Target, a bacterial GIY-YIG domain-containing protein: MEYFVYIMTNKSKGTLYIGITNNLIRRVYEHKNELTDGFTKKYKIKRLVHFEVFDYVHNALQREKTLKHWKRDWKIRLIEELNPQWKDLWETICS

Starting antibody Fv, with VH and VL each numbered sequentially: VH: QITLKESGPTLVKPTQTLTLTCTFSGFSLSTYSVLVSWIRQPPGKALEWLALINYADVTRNNPSLKSRLTVTKDTSKNQVVLTMTNMDPVDTATYYCARVGIGTYHDYWGQGTLVTVSS VL: DIQMTQSPSSLSTSVGDRVTITCRASQGIEVFLAWYQQKPGKAPKLLIYEAASLQSGVASRFSGSGSGTDFTFTISSLQPEDVATYFCQQKFEKPWTFGQGTKLEIK

Co-folded model of the target and the binder:
Amino acid sequence: MEYFVYIMTNKSKGTLYIGITNNLIRRVYEHKNELTDGFTKKYKIKRLVHFEVFDYVHNALQREKTLKHWKRDWKIRLIEELNPQWKDLWETICS
Amino acid sequence: QITLKESGPTLVKPTQTLTLTCTFSGFSLSTYSVLVSWIRQPPGKALEWLALINYADVTRNNPSLKSRLTVTKDTSKNQVVLTMTNMDPVDTATYYCARVGIGTYHDYWGQGTLVTVSS
Amino acid sequence: DIQMTQSPSSLSTSVGDRVTITCRASQGIEVFLAWYQQKPGKAPKLLIYEAASLQSGVASRFSGSGSGTDFTFTISSLQPEDVATYFCQQKFEKPWTFGQGTKLEIK
């Protein structure tokens, strides 16, 4: 089973949300359609800009905790390393 | 099990073009979260990062070698190819390919291939 | 380019001893530093990433610390299999640069 740690945003260098899931497509779909009350709905966070894949849940949980404690500039650096244009990765995960 | 292996010529004459192939298994370059990087180590000297390529064919080259390096990939064959033009004896080194994983660190490396540039 | 300076260049010590190796960056690199182990004729192996995070499958006797410009790598109790060259790499800005290494031997 695969586990995902992901970063969502509302715009380039916008508000960042970090989550974990075992079903990335379903989870991003829920964010895009505002199907979950809370932070992402409040700030209209709908763009997937980064994700990491893990085979074991404990590695994913550790990574999520690490990223949530990172400074904002460090998260931006991580995103821009692989996705410098802040493209929505939705098409990538759906193909 | 993740593995990488470098292949190509071990002897190249000055001015010739070097072509090295990295063949890997246990992961795919169609996956957003990993890259493949090329690194070299001249005998007795520090490692030098050369270039990388990601799932979307985005590449980055070391600026000191920028115009000499080309990196391409063939996702269906699990291969990445490094091309380096105008080889010189100072380019003699062991060449490695490596996976760049979580946090953009080189987590799995090939065994390396020694390339000697000599007349 | 950011230059990475390691010390010492070599050291020889006894099994069970604590080993400390340092790495200094020519400018601030925050926590974006890795430590590698390289045995003769072999590829490097990642031990520590993001200055202090232990790579999966790496023994707990290995540790790292530091931020900014000064970083420390520690082996709490040296084992015979730890004979290798150790080096750091900054991942703060490209080109990603490496230290020249520290050769570790057992007396």
């Amino acid at each position: 089973m695969e586990y995902f740690v992901y970063i969502m945003t509302n715009k380039s260098k916008g508000t960042l949300y970090i989550g974990i899931t075992n079903n990335l497509i379903r989870r991003v779909y829920e964010h895009k359609n505002e199907l979950t009350d809370g932070f992402t709905k409040k700030y209209k966070i709908k763009r997937l800009v980064h994700f990491e894949v893990f085979d074991y849940v404990h590695n994913a949980l550790q990574r999520e905790k690490t990223l949530k404690h990172w400074k904002r500039d460090w998260k931006i650096r991580l995103i821009e390393e692989l996705n410098p244009q802040w493209k929505d990765l939705w098409e990538t995960i759906c193909s | 099990q993740i593995t990488l292996k470098e292949s190509g010529p071990t002897l190249v004459k000055p001015t010739q073009t070097l072509t090295l192939t990295c063949t890997f298994s246990g992961f795919s370059l169609s996956t957003y979260s990993v890259l493949v990087s090329w690194i070299r180590q001249p005998p007795g000297k520090a490692l030098e990062w050369l270039a990388l390529i990601n799932y979307a064919d985005v590449t980055r080259n070391n600026p000191s070698l920028k115009s000499r390096l080309t990196v391409t990939k063939d996702t269906s064959k699990n291969q990445v190819v490094l091309t380096m033009t105008n080889m010189d004896p100072v380019d003699t080194a062991t060449y490695y390919c490596a996976r760049v994983g979580i946090g953009t660190y080189h987590d799995y490396w090939g065994q390396g291939t020694l390339v000697t540039v000599s007349s | 380019d950011i230059q990475m300076t390691q010390s010492p260049s070599s050291l020889s010590t006894s099994v069970g001893d604590r080993v400390t190796i340092t790495c200094r960056a020519s400018q601030g690199i925050e926590v974006f530093l890795a430590w590698y182990q390289q045995k003769p004729g072999k590829a490097p192996k990642l031990l520590i990433y993001e200055a202090a995070s232990l790579q999966s499958g790496v023994a707990s006797r290995f540790s790292g610390s530091g931020s900014g410009t000064d970083f420390t790598f520690t082996i709490s109790s040296l084992q015979p299999e730890d004979v290798a060259t150790y080096f750091c790499q900054q991942k703060f800005e490209k080109p990603w640069t490496f230290g020249q290494g520290t050769k570790l031997e057992i007396k």

All structures and binding effects reported here were computed, not measured.

## Step 1: VL F92 and K94

For predicted binding, VL F92->V with VL K94->Y was neutral. VL F92 had rested against target R77 and hydrogen-bonded to it through the backbone, whereas valine only grazed it. At VL 94, a salt bridge to target E81 became a tyrosine hydrogen bond, which may have been an adequate substitute. The starting design remained the reference.

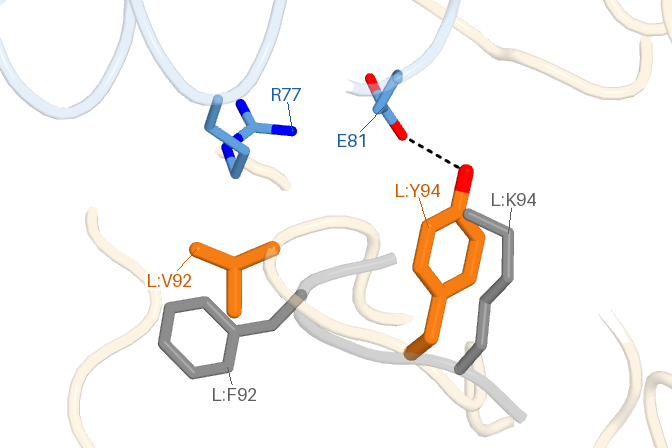
VL F92->V and K94->Y beside target R77 and E81, with old side chains gray, new ones orange and target residues blue. Each close-up shows one of several predicted models, with close polar atoms joined by dashes; some don't hold up in repeat predictions, and the text doesn't count them.

## Step 2: VH Y32 and L35, VL F92

In the model, VH Y32->H, VH L35->D and VL F92->I left the binder about as sticky as before, and were not kept. VH Y32 had hydrogen-bonded to target H50 and the V49 backbone while lying against H50, F51, L82, N83 and L89. Histidine instead bonded to target E2, possibly offsetting that loss. VH D35 still touched target L82, and VL I92 preserved the contacts with target R77.

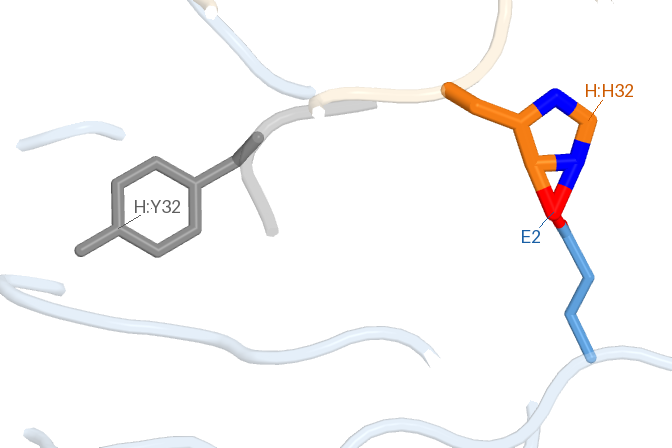
VH Y32->H near target E2, with the old binder laid onto the new pose.

## Step 3: VH Y32, VL F32

VH Y32->V with VL F32->I appeared detrimental to computed binding and was dropped. Both mutations replaced interface rings with smaller, branched side chains, VL F32 having lain against target W70, W74 and R77. The variant could not be placed reliably on the target, so lost aromatic contact is only a plausible cause.

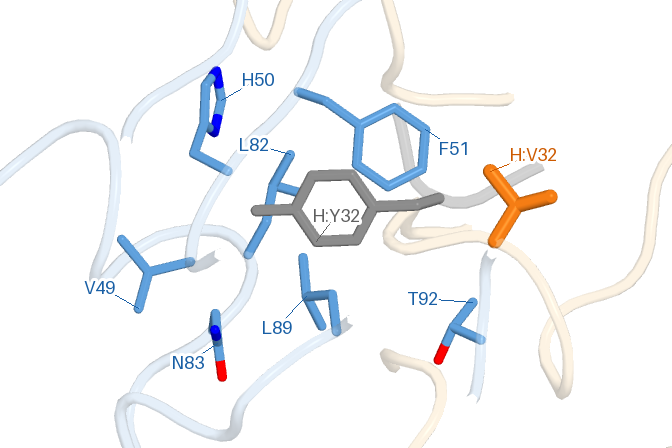
VH Y32->V with target V49, H50, F51, L82, N83, L89 and T92.

## Step 4: VH L35, VL V31

Relative to the reference, VH L35->G with VL V31->I improved predicted binding. Glycine gave up the leucine's contact with target L82, while the larger isoleucine in CDR-L1 reached target W70 as well as W74. Elsewhere, VL E30 gained a salt bridge to target K71, and VL S56 a hydrogen bond to target N59. Fuller coverage of the tryptophans may have helped, but neither mutation was tested alone. This variant became the reference.

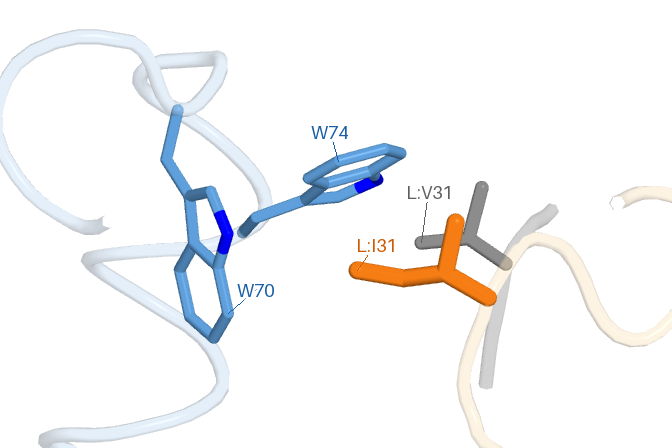
VL V31->I beside target W70 and W74.

## Step 5: VL Y49, E50 and F92

As far as modelled binding went, VL Y49->Q, E50->V and F92->D were strongly detrimental, and the reference stood. Framework residue VL Y49 had only brushed target R63, but VL E50 had formed a salt bridge with that arginine and touched target W70. VL F92 had engaged target R77. No dependable pose emerged, although valine's inability to pair with arginine suggests one cause.

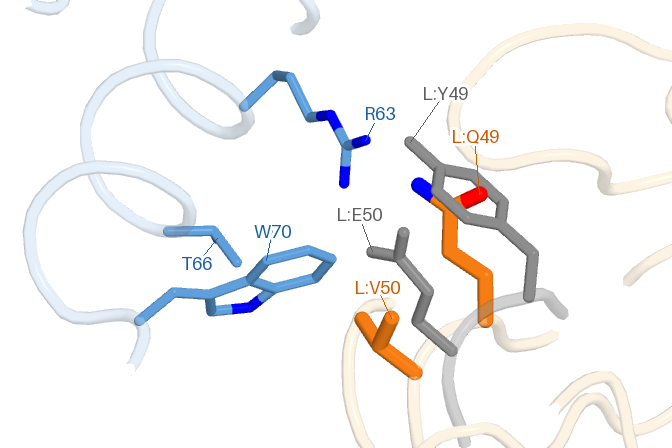
VL E50->V and Y49->Q with target R63, T66 and W70.

## Step 6: VL S56

VL S56->T made the binder no more or less sticky in the prediction and was not retained. The CDR-L2 serine's hydrogen bond to target N59 gave way to a glancing contact, suggesting that this bond contributed little.

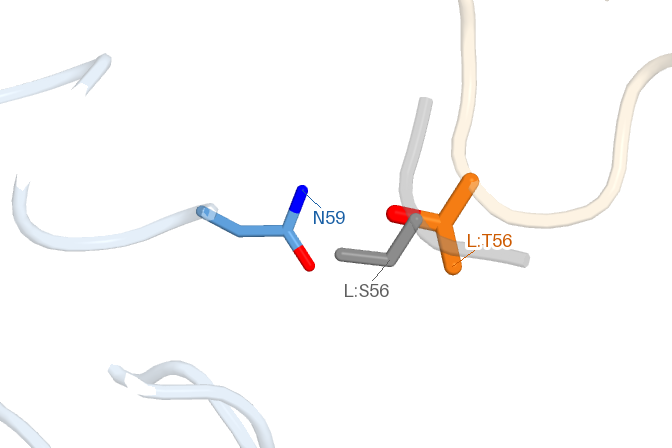
VL S56->T beside target N59.

## Step 7: VH Y32, VL E50 and F92

VH Y32->L, VL E50->Y and VL F92->Q appeared highly detrimental to predicted binding and were discarded. They removed the tyrosine that bonded to target V49 and H50, the charge paired with target R63, and the ring against target R77. The new contacts could not be modelled with confidence. As in step 5, a large decline accompanied the loss of VL E50, implicating it without isolating it.

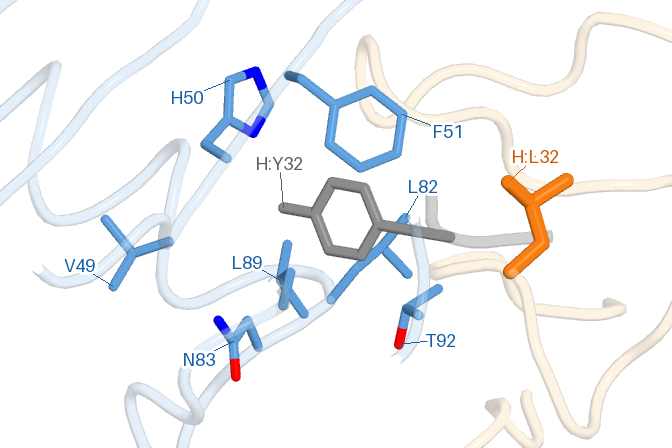
VH Y32->L with target V49, H50, F51, L82, N83, L89 and T92.

## Step 8: VL F32

Compared with the reference, VL F32->M reduced computed binding. Phenylalanine had sat against target W74 and R77, whereas methionine merely skimmed target W70. The links from VL E30 to target K71 and from VL S56 to target N59 also disappeared. A flexible chain probably could not replace a flat ring against tryptophan and arginine. VL F32 was retained.

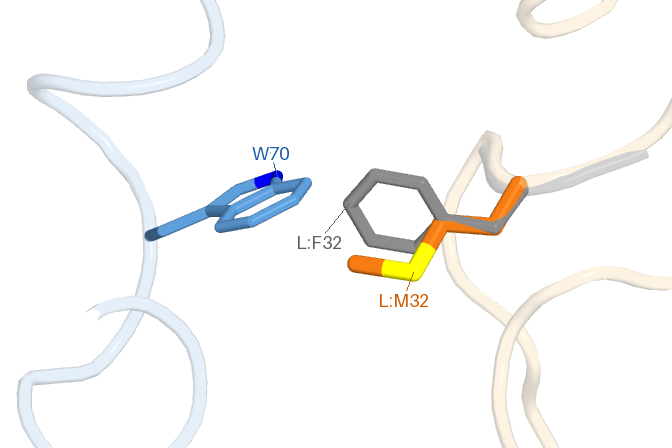
VL F32->M near target W70, with the old binder laid onto the new pose.

## Step 9: VH S33 and G103

In terms of predicted binding, VH S33->R with VH G103->Y was detrimental. Both small residues had made only marginal contacts. Arginine hydrogen-bonded to target H50 and the F51 backbone and touched L89, while tyrosine met target E52, F54 and R63. The pose shifted, however, and although other contacts formed, VH Y32 lost hold of target H50 and L89. The added bulk may have displaced the binder from a better fit, and the reference was unchanged.

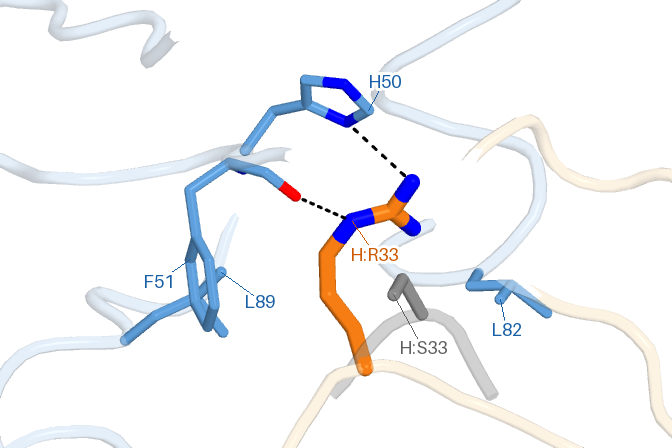
VH S33->R among target H50, F51, L82 and L89.

## Step 10: VL F32

In the model, VL F32->L rendered the binder far less sticky, and it was rejected. No trustworthy pose showed what replaced the contacts with target W74 and R77. Since leucine, like methionine, is hydrophobic, this position seemed to need aromatic shape as well as nonpolar character.

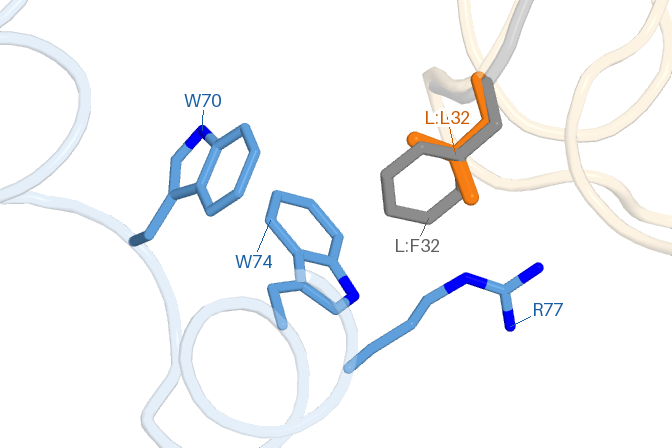
VL F32->L with target W70, W74 and R77, the variant laid onto the earlier design's pose.

## Step 11: VH Y32, VL Y49 and S56

VH Y32->F, VL Y49->T and VL S56->N appeared detrimental to computed binding and were not adopted. Phenylalanine stayed against target H50, F51 and L89 but lacked the tyrosine's hydrogen bonds. VL T49 lost a faint contact with target R63, VL N56 touched target N59 without bonding, and VL E30 lost its salt bridge to target K71. These polar losses may together explain the decline.

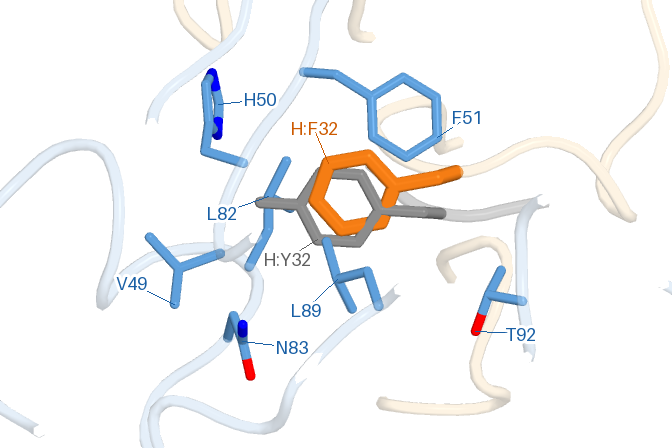
VH Y32->F with target V49, H50, F51, L82, N83, L89 and T92.

## Step 12: VH Y55 and A56, VL F92

Against the reference, VH Y55->F, VH A56->D and VL F92->Y improved predicted binding, and all were carried forward. In CDR-H2, VH 55 traded a hydrogen bond to the target L82 backbone for nonpolar contact with L89, while VH 56, previously unengaged, came just within reach of target L82 and P84. VL Y92 held target R77 as phenylalanine had, and VH Y32 picked up contact with target N83. The ring's fit against leucine may have helped, though individual contributions were unresolved.

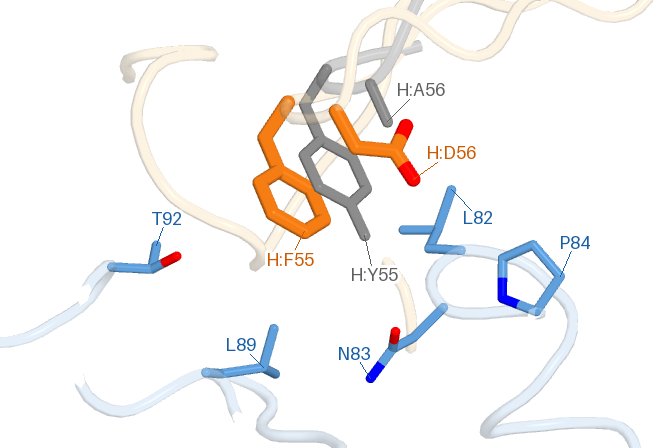
VH Y55->F and A56->D near target L82, N83, P84, L89 and T92.

## Step 13: VH V100

For modelled binding, VH V100->L was beneficial and entered the reference. This CDR-H3 valine had made no consistent contact, and leucine only brushed target L82, too little to explain the gain. However, VH D56 acquired a salt bridge to target K87 and VH I102 met target R63, suggesting an indirect effect on how the loops sat.

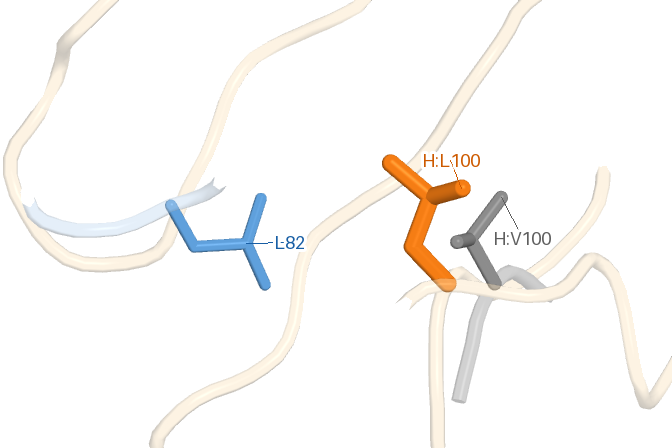
VH V100->L beside target L82.

## Step 14: VH D56 and T104, VL F32

VH D56->A, VH T104->Y and VL F32->P were predicted to make the binder much less sticky, and were set aside. Alanine forfeited the salt bridge to target K87, while tyrosine kept the threonine's contacts with target E81 and L82. Proline lost touch with target W74 and R77, and other VH contacts with target F51, E52 and the L82 backbone vanished. Steps 8 and 10 make the missing VL ring a likely contributor.

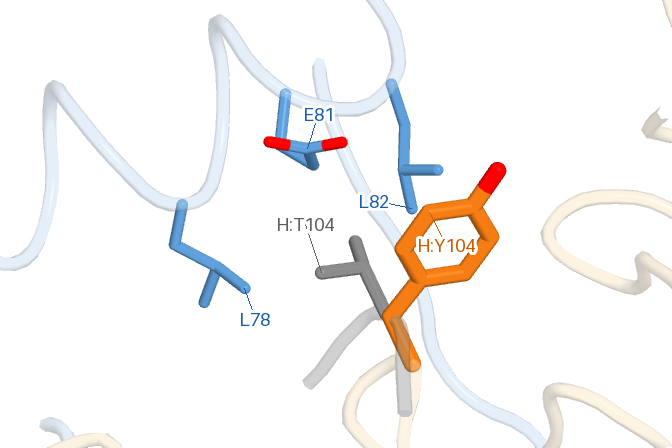
VH T104->Y with target L78, E81 and L82.

## Step 15: VH S33 and T104, VL W96

VH S33->V, VH T104->P and VL W96->V appeared detrimental to predicted binding, leaving the reference in place. VH V33 reached target L89 in addition to F51, and VH P104 kept target E81 but exchanged L82 for L78. Shrinking VL W96 removed its contact with target E81, and VH I102 left target R63. New contacts by VH F55 and L100 apparently did not compensate.

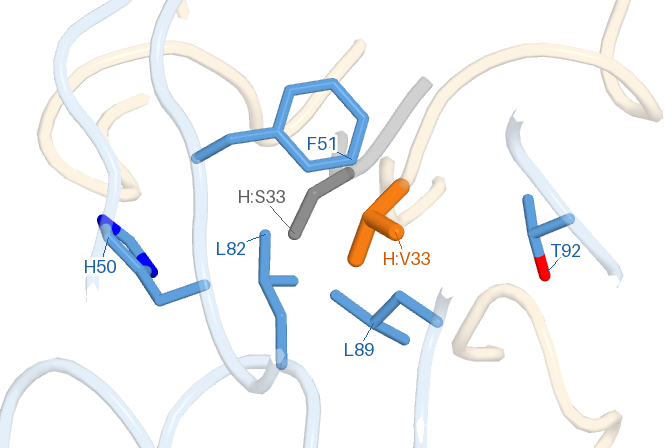
VH S33->V among target H50, F51, L82, L89 and T92.

## Step 16: VH Y32, F55 and D56

Relative to the reference, VH Y32->R, F55->T and D56->Q improved computed binding and were kept. By this stage VH Y32 lay against target F51 and V53 without its earlier hydrogen bonds, and arginine instead formed a salt bridge with target E2. VH T55 gave up target L82 and L89 and only grazed T92, while VH Q56 exchanged the salt bridge to target K87 for contact with L89. The new charge pair may have outweighed these losses, but it was not tested separately.

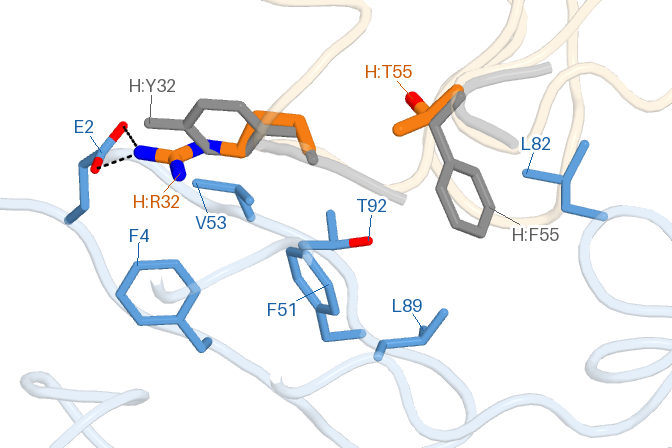
VH Y32->R and F55->T with target E2, F4, F51, V53, L82, L89 and T92.

## Final design and target preferences

The step 16 variant was the best overall, with a confidently modelled interface and far better predicted binding than the start. It carried VH Y32->R, L35->G, Y55->T, A56->Q and V100->L, with VL V31->I and F92->Y.

Final sequence: VH: QITLKESGPTLVKPTQTLTLTCTFSGFSLSTRSVGVSWIRQPPGKALEWLALINTQDVTRNNPSLKSRLTVTKDTSKNQVVLTMTNMDPVDTATYYCARLGIGTYHDYWGQGTLVTVSS VL: DIQMTQSPSSLSTSVGDRVTITCRASQGIEIFLAWYQQKPGKAPKLLIYEAASLQSGVASRFSGSGSGTDFTFTISSLQPEDVATYFCQQKYEKPWTFGQGTKLEIK

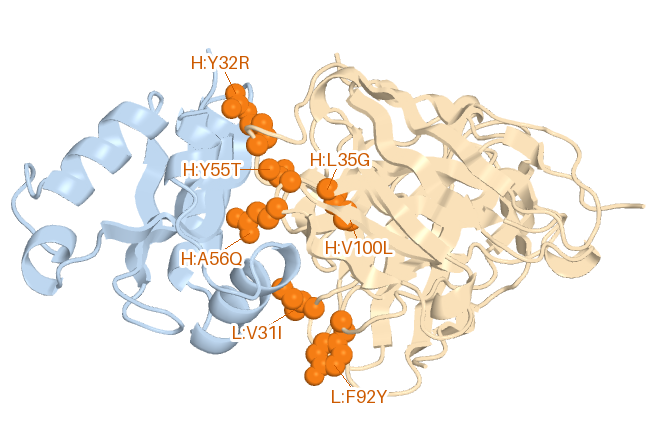
The final complex, with the target pale blue, the binder pale orange and side chains that differ from the start as orange spheres.

The predictions most clearly favored an aromatic ring at VL 32, against target W74 and R77, since replacing phenylalanine with methionine or leucine was enough to weaken modelled binding. Nearby, the best design placed VL I31 against target W74 and VL Y92 against target R77, although VL 92 also tolerated valine and isoleucine in combinations.

Around this patch, the favored design matched charges: VL E30 with target K71, VL E50 with target R63, VL K94 with target E81, and VH R32 with target E2. VL 94 seemed able to accept a neutral hydrogen bond donor, and VH 32 fared best with side chains capable of polar bonds. Contacts from VH I102 to target E52, F54 and R63, and from VH N54, VH T104 and VL W96 to the target's E81 and L82 region, carried much of the remaining interface, with VH L100 probably helping indirectly.

Beyond keeping the VL 32 ring, the predictions argued against removing the acid at VL 50, making VH 32 purely nonpolar, or enlarging VH 33 and 103 together, although each of these cautions rests on combined mutations.